Engineer: A tryptophan stands out among the arginines and lysines at this site on the target, the maturase-specific domain of a bacterial group II intron protein.

The target sequence is MGGRWEARPHNDSVRSFQRKLKQLTKRSWSMSFRERIKRLNWVIRGWINYFRIGKMKGHMQRIDGRLRTRLRIIAWKQWKTSRKRFQALVMLGIPEWMARQSTGFGNHYQAVAKTAGLRKISKEIFSRMGLVSCLDYYLR

The starting minibinder is MPLSEAEKDAMDEAIDELMESAGEALGAIREYLVKQGNPKAEKLLDKLDDNAFKQLDELDDEMDKIIDQ

How do they meet?

Analyst: The binder's two acid-rich helices lie against a positively charged surface, with the target's I73 and that tryptophan, W76, offering nonpolar contact. Every structure and outcome here is a computed prediction, not an experimental measurement.

Engineer: What happens with E5D, E24D, K35I and F53Y together?

Analyst: Predicted binding is far weaker. In the starting design, E5 pairs with target R15, E24 rests against target W76, and F53, on the second helix, meets target R27 and I73. K35 has no steady partner. The mutant cannot be placed reliably, so no single cause emerges.

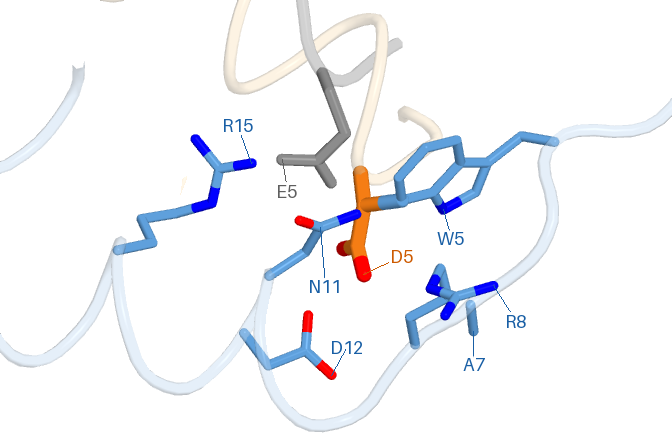
E5D near target N11 and R15, with the old side chain gray, the new one orange and target residues blue. Throughout, dashed lines are the polar contacts of just the one model drawn; the description keeps to bonds found in a majority of the models.

Engineer: And E5Q, K8Q and D60E?

Analyst: That combination is predicted to be deleterious. Early in the first helix, Q5 gives up the salt bridge to target R15, while Q8 hydrogen-bonds to that arginine. E60 keeps its bridge to target R70 but trades K22 for R27 as its other charged partner. The binder shifts, and its D9 and D12 also lose salt bridges, which may contribute.

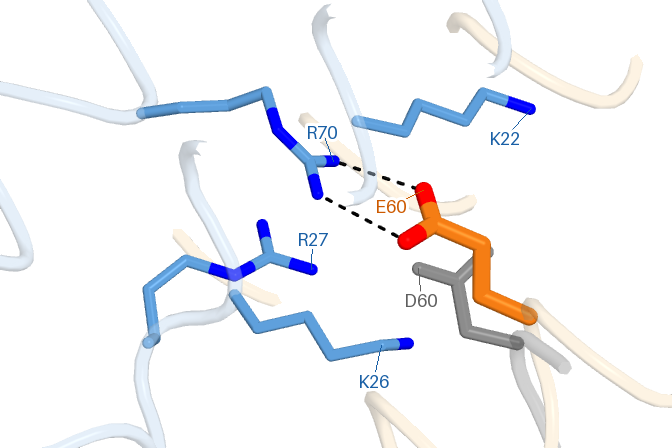
D60E with target K22, K26, R27 and R70.

Engineer: How about D12E, E20L, A28K and A41G?

Analyst: Predicted affinity is much higher, and this mutant becomes the baseline. Midway along the first helix, E20 formed salt bridges with target R72 and K120. L20 instead nestles among target T69, R72, I73, L118 and R119, while binder E17, S21 and E24 gain polar contacts with the loop carrying the last two. Leucine plausibly suits this patch because even arginines have nonpolar stems. E12 keeps bridges to target K22 and R66, K28 grazes target A113, and G41 has no steady contact. The credit belongs to the group.

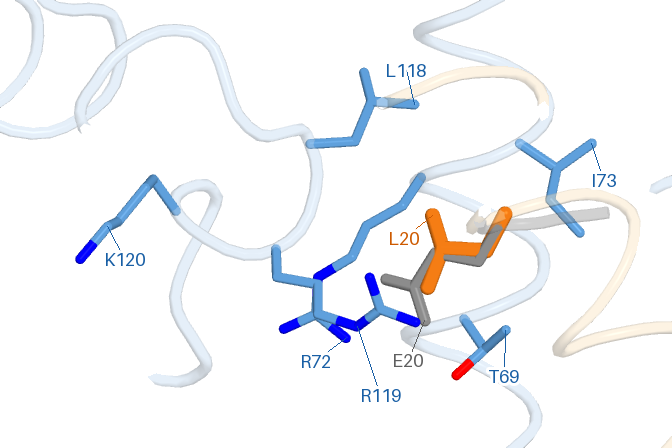
E20L with target T69, R72, I73, L118 and R119.

Engineer: What do L20E, E31D, K35R and D60E do to that baseline?

Analyst: They are predicted to be very harmful. E20 regains the bridge to target K120 but leaves L118 and R119, and binder E17 and S21 lose R119 too. D31 exchanges hydrogen bonds to target S82 for a bridge to R85, R35 finds no partner, and E60 loses target K26. Release of the R119 loop is a plausible cause, though not an isolated one.

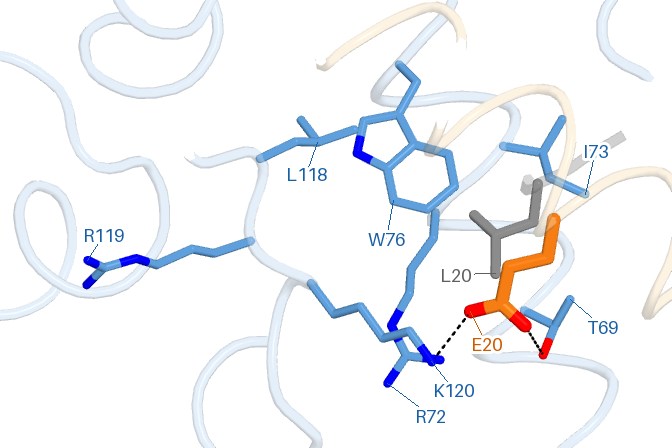
L20E with target T69, W76, L118, R119 and K120.

Engineer: Next, E5S, E12Q, L20P and L26V?

Analyst: Binding is predicted to be much weaker, with no dependable arrangement of the complex. The mutations remove acids that paired with target R15, K22 and R66, and the leucine beside target L118. Proline also tends to break helices, so it may distort the first one. L26 had only brushed target W76.

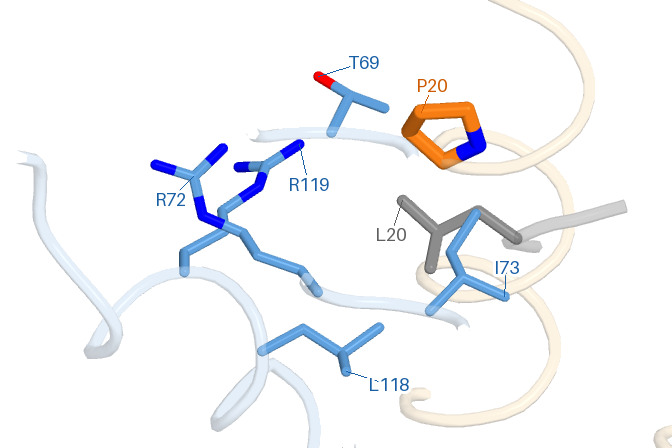
L20P with target T69, R72, I73, L118 and R119.

Engineer: What about D16K, G23N and F53M?

Analyst: Predicted affinity is far lower. D16 paired with target R66 and R70, whereas K16 just touches T69 and brings a positive charge that those arginines probably repel. N23 adds hydrogen bonds to target W76 and K77 where glycine made little contact. M53 keeps target K77 and meets R27, but loses the phenylalanine's contacts with W29 and W76. The binder also shifts, so the causes are entangled.

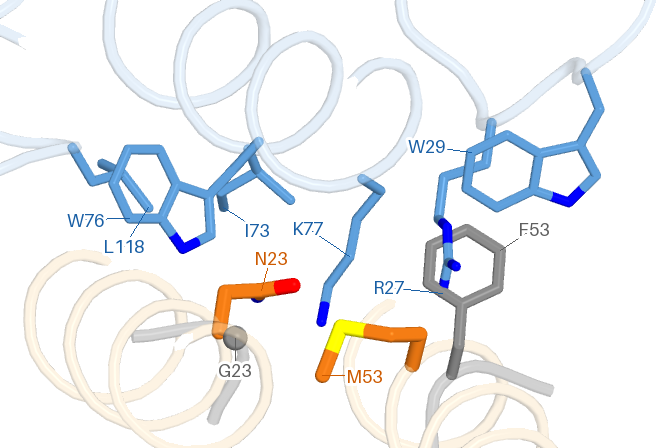
F53M and G23N with target R27, W29, I73, W76 and K77.

Engineer: And D68S alone, near the binder's C-terminus?

Analyst: It is predicted to be deleterious. D68 forms a salt bridge with target R19, which serine scarcely reaches. The charge pair seems useful even at the end of the helix.

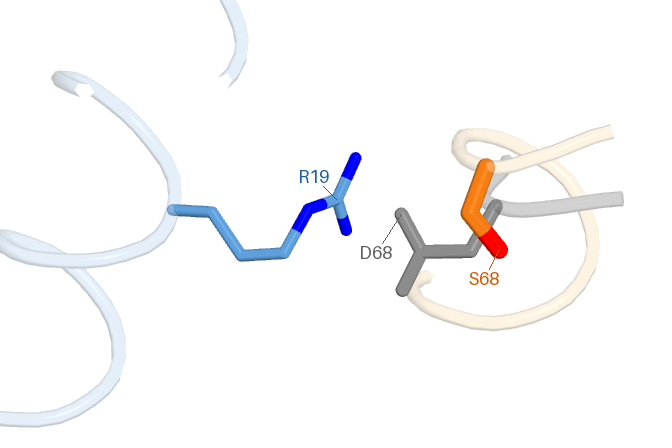
D68S with target R19.

Engineer: How do E13D, G27N and E31D fare?

Analyst: They are predicted to be beneficial, and all three enter the baseline. Binder position 13 switches its salt bridge from target R62 to R66. Later in the first helix, where G27 had no steady contact, N27 hydrogen-bonds to the backbone of target W76 and lies against W76 and K80. D31 keeps a hydrogen bond to the backbone of target S82 and adds a bridge to R85. E31D also appeared in a much weaker mutant, so its own effect is uncertain.

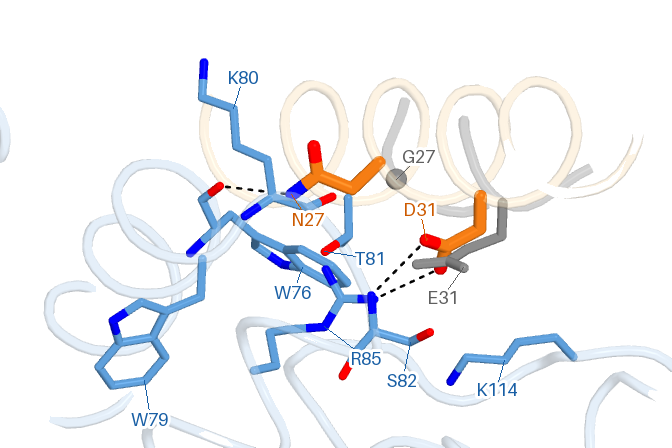
E31D and G27N with target W76, K80, S82 and R85.

Engineer: Then E12S, D57E and D64S?

Analyst: Predicted binding weakens sharply. Binder E12 and D64, on opposite helices, both formed salt bridges with target R19 and K22, and D64 also reached K26. The serines lose these, although S64 hydrogen-bonds to R19. E57 trades its bridge to target R27 for hydrogen bonds to the R27 backbone and S28. The binder docks differently, perhaps because so much charge pairing is gone.

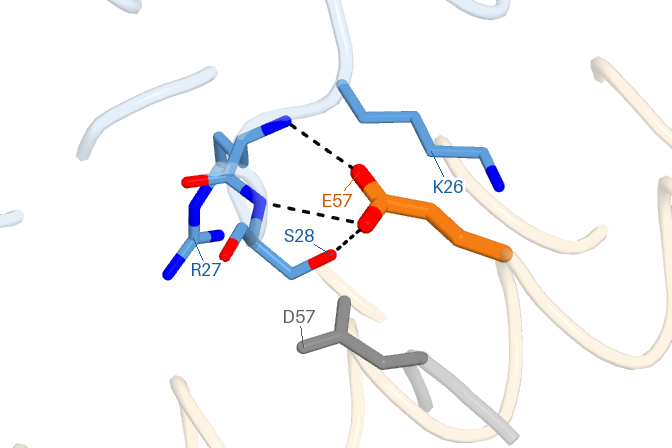
D57E with target K26, R27 and S28.

Engineer: What does E24L do in the first helix?

Analyst: It is predicted to be harmful. Leucine keeps the glutamate's contact with target W76 and adds L118, so the contacts alone don't explain the result. One possibility is that a polar side chain suits the nearby loop better, since E24 hydrogen-bonds to its backbone in some predictions.

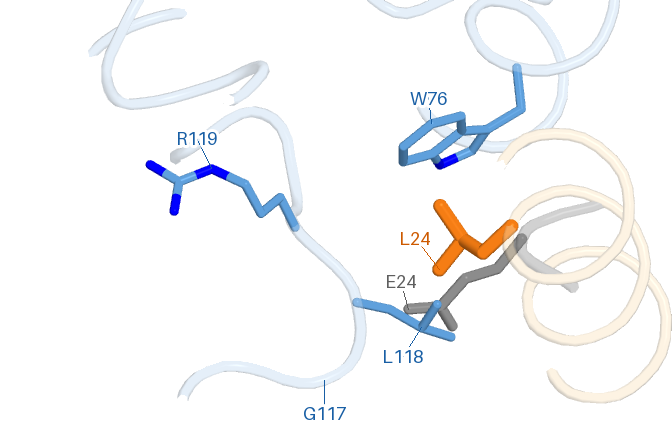
E24L with target W76, G117, L118 and R119.

Engineer: And F53D in the second helix?

Analyst: Predicted affinity is lower. Here the phenylalanine leans against target R27, while aspartate forms a salt bridge with it and touches K77. The new charge pair apparently cannot replace the ring's broad nonpolar surface.

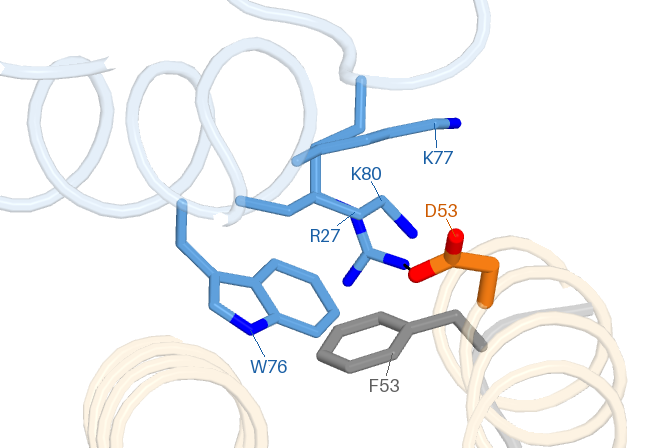
F53D with target R27, W76, K77 and K80.

Engineer: What about M19Q?

Analyst: That mutation is predicted to be neutral, so the baseline keeps methionine. In the middle of the first helix, M19 touches target R27 and I73, and glutamine retains I73. A polar side chain of similar length seems to serve about as well.

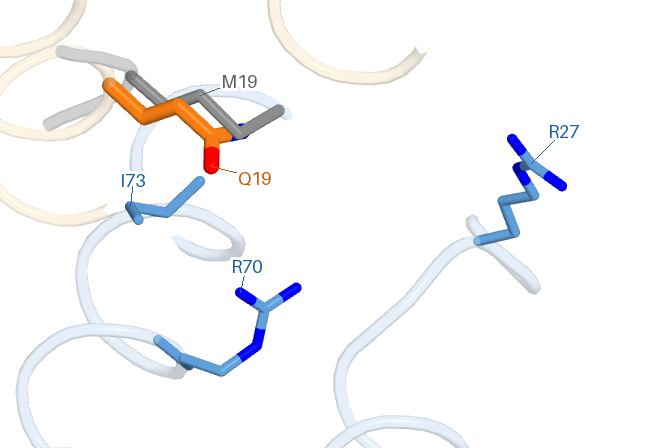
M19Q with target R27, R70 and I73.

Engineer: What happens with N27G by itself?

Analyst: Predicted binding is weaker. Glycine loses the hydrogen bond to the target's W76 backbone and only skims K80. This isolates one of the earlier three mutations and shows that the predictions prefer asparagine, perhaps both for its contacts and because glycine makes helices less stable.

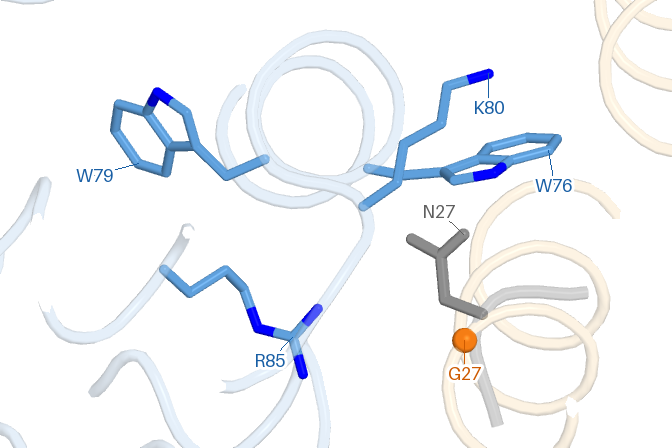
N27G with target W76, W79, K80 and R85.

Engineer: And D61N, in the second helix?

Analyst: It is predicted to be helpful and joins the baseline. The salt bridge to target K26 becomes a hydrogen bond. Elsewhere, binder D49 gains contact with target K80 and binder F53 with target W29, while other contacts disappear, so the explanation is unclear. Removing a charge beside binder D57, D60 and D64 might ease repulsion among them.

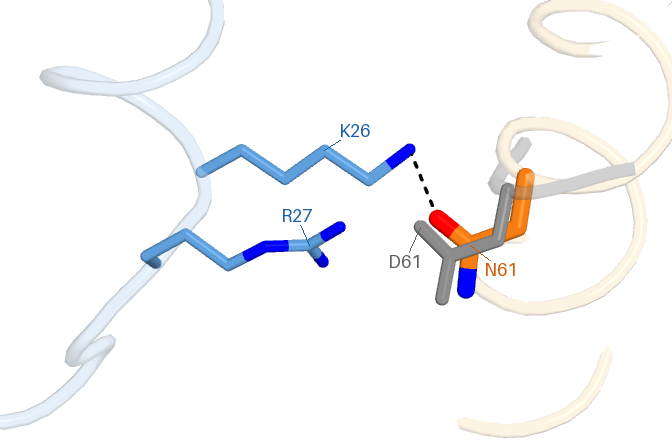
D61N with target K26 and R27.

Engineer: How about L20E, N27G and F53W?

Analyst: Together they are predicted to be strongly deleterious. E20 forms salt bridges with target R72 and R119 but loses the leucine's contacts with T69 and L118. Binder E17, S21 and E24 lose polar contacts with R119 as well. G27 leaves target K80, and W53 moves from target W29 and W76 toward R27 and I73, keeping K77. N27G is already unfavorable alone, and the other two mutations cannot be judged separately.

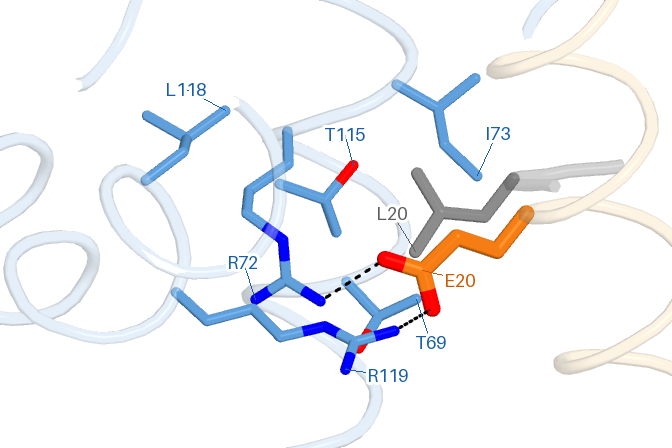
L20E with target T69, R72, L118 and R119.

Engineer: And K28I?

Analyst: It is predicted to be harmless but no improvement, so lysine stays. Late in the first helix, K28 hydrogen-bonds to the backbone of target A113 and A116. Isoleucine rests against A116 instead, and binder Y32 and K35 gain contact with target Y109. The polar and nonpolar arrangements may roughly balance.

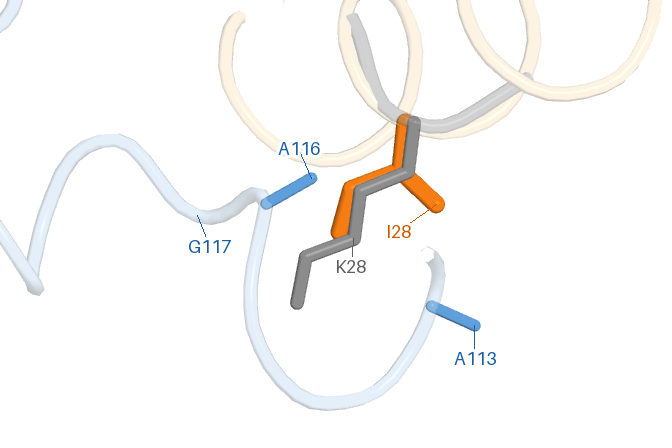
K28I with target A113, A116 and G117.

Engineer: Which design is best overall?

Analyst: The one carrying D12E, E13D, E20L, G27N, A28K, E31D, A41G and D61N. Its predicted binding is far stronger than the starting design's, and its interface is modelled with confidence.

Its sequence is MPLSEAEKDAMEDAIDELMLSAGEALNKIRDYLVKQGNPKGEKLLDKLDDNAFKQLDELDNEMDKIIDQ

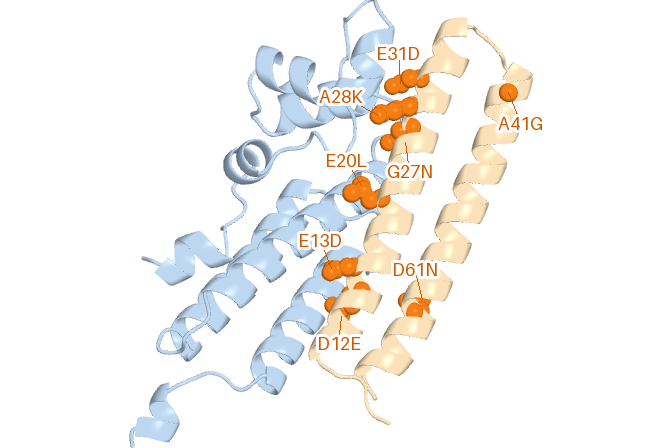
The final complex, with the target pale blue, the binder pale orange and side chains that differ from the start as orange spheres.

Engineer: So what does this target want from a binder?

Analyst: The predictions favor acids facing its basic helices, with nonpolar contact near its I73, W76 and L118. Binder E5, D9, E12, D13 and D16 cover target R15, R19, R62, R66 and R70, while binder D60, D64 and D68 engage target R19, K22, K26 and R70. Of these acids, only D68 is tested alone.

Single mutations also support binder F53 over aspartate, E24 over leucine, N27 over glycine and N61 over aspartate. Binder L20, beside the target's L118 and R119 loop, looks important, though it never changes alone. Binder positions 19 and 28 each accept a polar or a nonpolar residue among those tried.

The predictions disfavor mutants that strip away several acids, put lysine at binder position 16, or put glutamate or proline at position 20. They also caution against adding negative charge everywhere: binder positions 53 and 61 both do better uncharged, even beside the target's arginines and lysines.